# Fitting a minibinder to an Mrr domain protein

An asparagine sat in a loop of the target site, offering a polar side chain beside a patch of aromatic and aliphatic residues. The target was a type IV restriction endonuclease Mrr domain-containing protein from Candidatus Woesearchaeota, and its partner was a 79-residue minibinder. All structures and outcomes here were computed from models of the interface, not measured.

Target sequence: MGHHTPRRACSKKPCATVGSARKATSTMGQRFERYCAQLYRDAGYRGVRHNVLYTIDKMKVQIDLVYRVRLHERFAECKYRTSDEVGLDEVAKFASQLSLLSVPGKRAEMLTNSTYTLRAAAYAQQQGILLYDLEDLTRMEASRASLLTRLTNRVPDVQRLIRRA

Starting binder: MRRLSFSEFLRELARLLAAALRHRKGPNAREFFRYFLKAVEALVEQFQASLRGDYEAAERAYRRYRRYQKALFDALFQQ

At the start, the binder's helix 3 made most of the contacts. Its F73 and F77 rested on the patch around target F32 and Y35, its D74 hydrogen-bonded to that asparagine, N113, and its K70 bonded to the backbone of target R81 and T82. Each variant was built on, and compared with, the best design so far, called the current lead.

## Helix 3 and the tail

The substitutions D74L/Q79T made the binder's predicted hold on the target far looser. Binder D74 had bonded to target N113, while Q79 had only grazed target R31. Leucine cannot make that hydrogen bond, a plausible cause, but the variant could not be placed reliably and the substitutions were not tested separately.

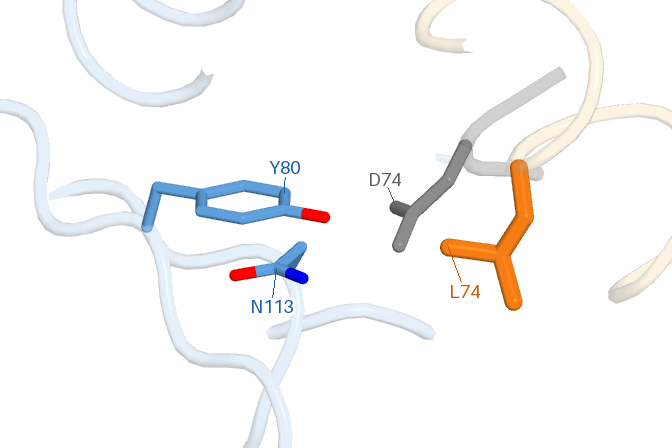
D74L beside target Y80 and N113, with the old side chain gray, the new one orange and target residues blue. Only one of the repeated predictions is pictured each time, with dashes for its possible hydrogen bonds; a bond that most other predictions lack is treated as absent in the text.

With Q69H, the binder was predicted to hold the target less firmly. The glutamine had skimmed target E135 and T138, whereas the histidine lay against L134 and T138 and hydrogen-bonded to the latter. Elsewhere, binder R15 and R22 came near target R139 and R144, respectively, so repulsion between positive charges may have outweighed the local gain. The starting design remained the current lead.

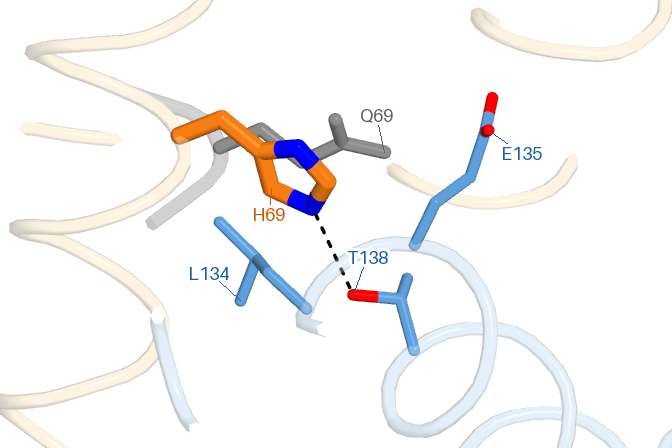
Q69H with target L134, E135 and T138.

Engineered into the current lead, A19F/Q79E greatly tightened predicted binding. On binder helix 1, A19 had made no lasting contact, but the larger phenylalanine reached target E141, as did binder H23. In the tail, E79 turned a glancing contact with target R31 into packing and a salt bridge. Either substitution could have driven the gain, which came despite some lost packing by binder F73 and L76. Both were carried forward.

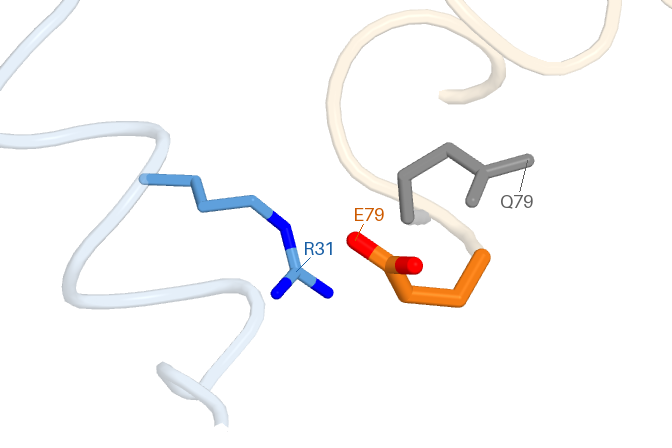
Q79E beside target R31, with the old binder laid onto the new pose.

The computed binding verdict on Q69H/Q78V was an improvement. Binder Q69 now rested on target L134, and histidine extended that contact to T138. V78, like the glutamine before it, only brushed target M28 and R31. Since Q69H alone had been unfavorable earlier, either the changed background or the accompanying valine may have made the difference. This variant became the current lead.

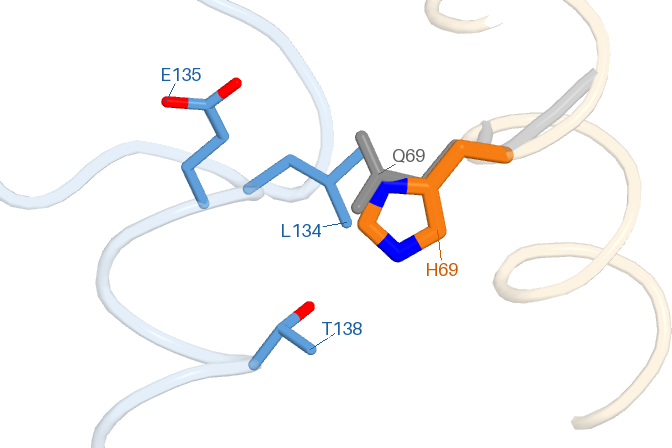
Q69H shown against target L134, E135 and T138.

## Helix 1 and the aromatic patch

A14Y/A18V amounted to an upgrade in predicted binding, and both substitutions were kept. Neither alanine on binder helix 1 had touched the target consistently. Afterwards, Y14 just reached target A142 and V18 still had no stable partner, so the contacts did little to explain the gain.

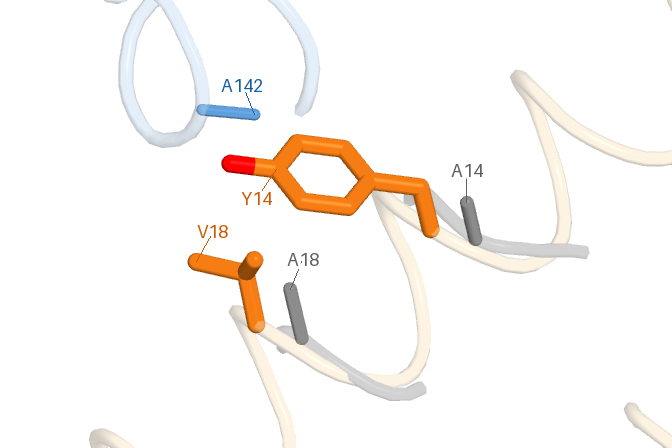
A14Y and A18V near target A142.

The effect of H69F/F77R on the modelled hold was a severe loosening. Binder F77 had nestled among target M28, R31, F32, Y35 and Y80, but arginine kept only the M28 contact and a backbone hydrogen bond to R31. F69 lost the histidine's packing on target L134 and its hydrogen bond to T138. The binder also shifted, breaking the salt bridge from its E79 to target R31. A charged side chain probably suited this largely hydrophobic pocket poorly, though H69F may have shared the blame. Neither was kept.

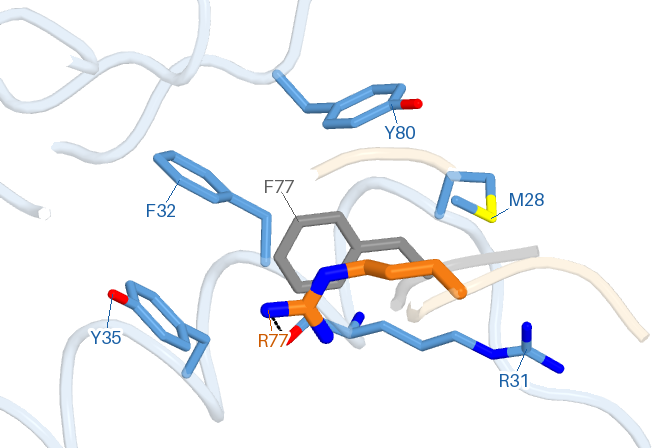
F77R among target M28, R31, F32, Y35 and Y80.

## The charged face around target E135 and E141

With E12K, the binder held the target more firmly in the model. The glutamate on helix 1 had faintly contacted target R139, and the lysine lay just as lightly against target E135. The clearer change was on binder helix 3, where Y65 and H69 both gained hydrogen bonds to E135. The charge reversal may have helped position that acidic side chain for these partners. K12 joined the current lead.

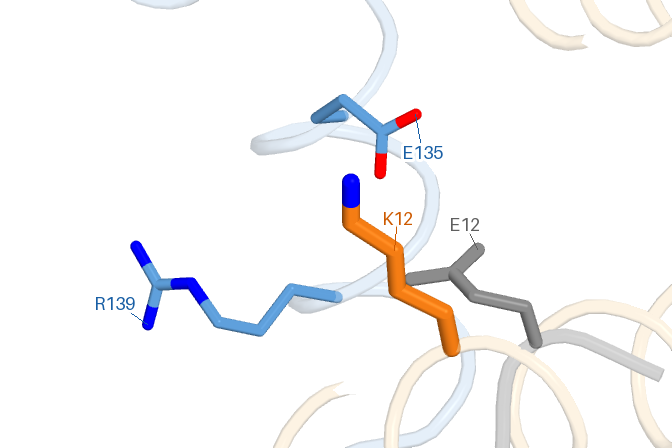
E12K with target E135 and R139.

Introduced into the current lead, R15K/R22Y left predicted binding about the same. Binder R15 had lain against target A142 and the like-charged R139, whereas lysine formed a salt bridge with E135 and a hydrogen bond to T138. At binder position 22, tyrosine rested on target E141 and R150 but gave up the arginine's salt bridge and hydrogen bond to E141. Gains and losses may have cancelled, and the pair was not adopted.

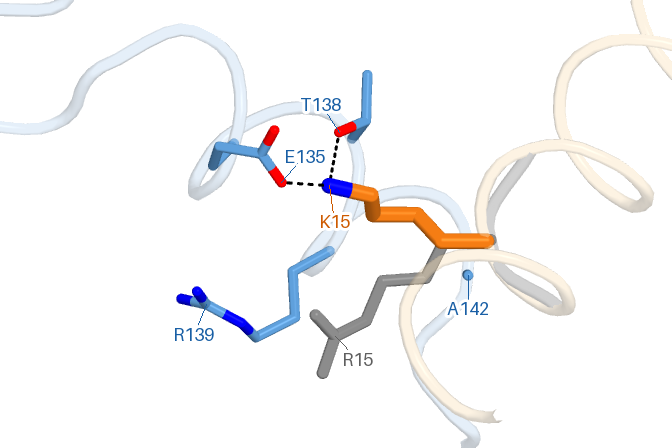
R15K with target E135, T138, R139 and A142.

For R22N/E79P, the predicted binding verdict was steady. Binder N22 offered target E141 a hydrogen bond in place of the arginine's broader contact and no longer put a positive charge near target R150. Binder E79 by now only grazed target R31 and R163, so proline apparently sacrificed little while finding a contact with target M28. The current lead stayed as it was.

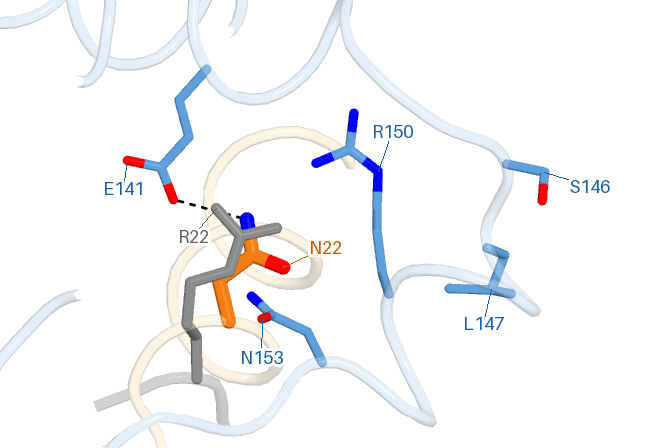
R22N with target E141, S146, L147, R150 and N153.

R15Y/E79P was likewise a neutral change for computed binding and was not retained. Tyrosine covered target R139 and A142 as the arginine had, and proline again met target M28. Removing the like-charge pairing with R139 brought no net benefit, which suggested that it had been a minor burden in this design.

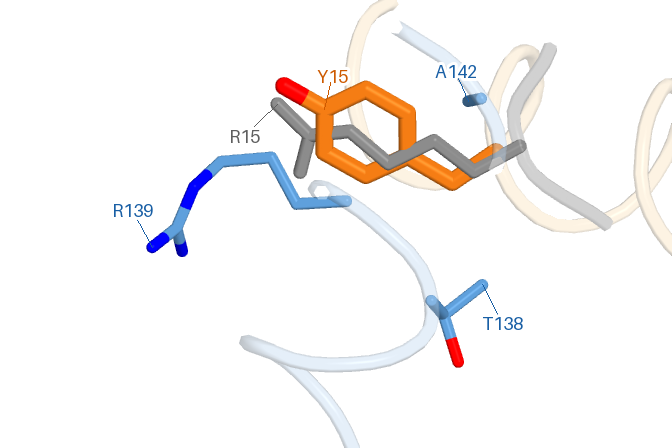
R15Y with target T138, R139 and A142.

Under Y14M/H23T, the binder's predicted hold became far looser. Binder H23 had hydrogen-bonded to target E141 and Q159 and leaned on V158, while the shorter threonine scarcely reached E141. M14 lost the tyrosine's light contacts with target A142 and L147. The binder moved, and its R22 lost the salt bridge to E141. Losing the histidine's reach and polar bonds seemed the likelier cause, although it was not isolated. Both substitutions were dropped.

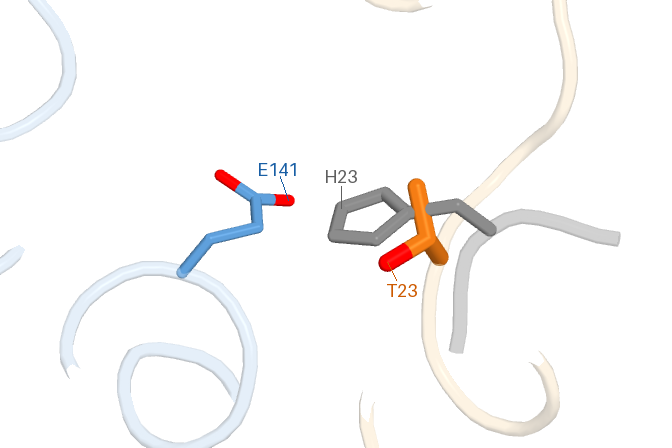
H23T beside target E141, with the old binder laid onto the new pose.

## The aromatic patch and its neighboring loops

With H23L/F73Q, the binder was expected to hold the target far less firmly. Leucine could not supply the histidine's hydrogen bonds to target E141 and Q159. Glutamine put a polar amide where binder F73 had pressed a ring against target F32, Y35, N113 and L134. Either mismatch could have mattered, but no dependable binding arrangement emerged to show the new contacts, and the variant was discarded.

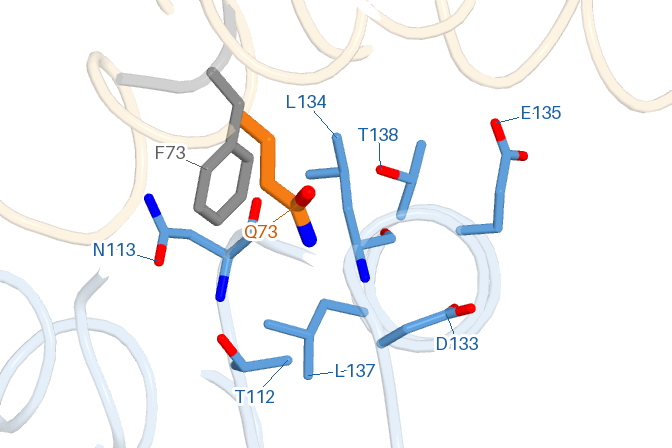
F73Q near target N113, L134, L137 and T138, with the variant laid onto the earlier design's pose.

Built into the current lead, Y65F/F77Y loosened predicted binding. Without a hydroxyl, binder F65 still touched target E135 but could not hydrogen-bond to it. The bond from binder H69 to E135 also vanished, although K12 gained a salt bridge there. With an added hydroxyl, binder Y77 lost contact with target F32, Y35 and I162. The pair seemed to remove polarity where it was useful and add it where it fitted poorly, and it was not kept.

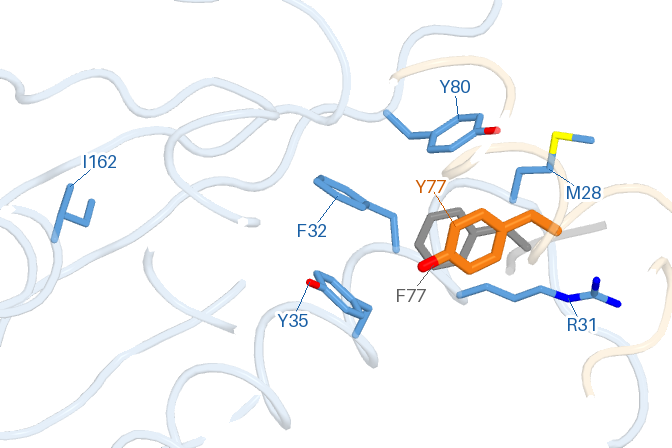
F77Y among target M28, R31, F32, Y35, Y80 and I162.

The verdict on R15H/K70R was that modelled binding worsened. Binder H15 preserved the contacts with target R139 and A142 and added T138. Binder R70 reached target S83 and hydrogen-bonded to S114, but lost the lysine's bond to the R81 backbone and its packing on N113 and L134. Lysine's compact tip may have fitted these loops better than a broad guanidinium group, though H15 could also have contributed. The current lead was unchanged.

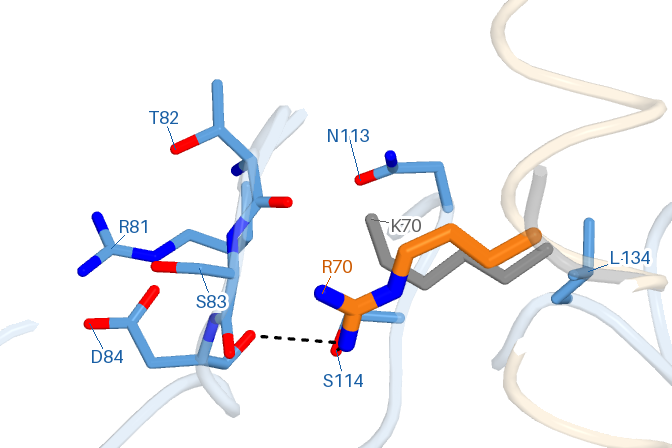
K70R with target R81, T82, S83, N113, S114 and L134.

## The edge of helix 1

K12E/Y14R was a downgrade to predicted binding and was set aside. Binder position 12 switched its faint contact from target E135 back to R139, and R14 brushed target A142 without reaching L147 as tyrosine had. Binder V18 lost a contact it had by then acquired with A142, and Y65 lost its hydrogen bond and packing with E135. This echoed E12K in reverse, consistent with an indirect role for the lysine, although Y14R may have added to the loss.

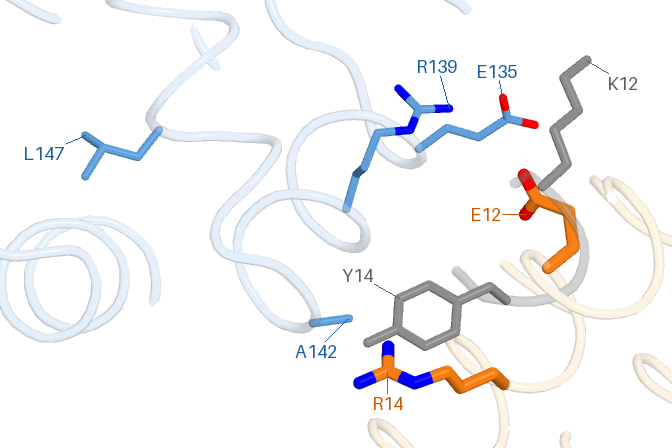
K12E and Y14R with target E135, R139, A142 and L147.

## The interface as a whole

The best design carried E12K/A14Y/A18V/A19F/Q69H/Q78V/Q79E. It was predicted to bind far better than the starting design, with a confidently modelled interface.

Final binder: MRRLSFSEFLRKLYRLLVFALRHRKGPNAREFFRYFLKAVEALVEQFQASLRGDYEAAERAYRRYRRYHKALFDALFVE

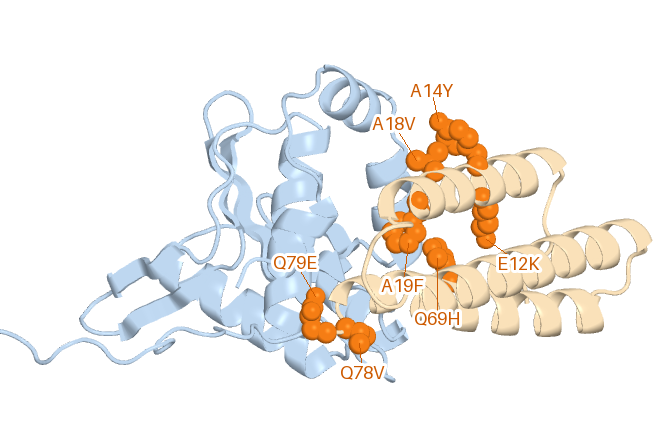
The final complex, with the target pale blue, the binder pale orange and side chains that differ from the start as orange spheres.

On binder helix 3, the predictions favored phenylalanines at 73 and 77 for the target's hydrophobic patch, lysine at 70 for the loop backbone, and aspartate at 74 for target N113. Hydrogen-bonding rings, Y65 and H69, suited the surface around target E135 and T138, although histidine was unfavorable when added alone to the starting design. On helix 1, they favored lysine over glutamate at 12, and phenylalanine at 19 with histidine at 23 against target E141. Binder positions 15, 22 and 79 accepted quite different side chains in some combinations.

The predictions disfavored variants that put polar or charged groups at binder positions 73 and 77, stripped hydrogen bonds from 23, 65 or 74, or enlarged the lysine at 70. Each of those warnings came from paired substitutions, so the part played by any single position remained an inference.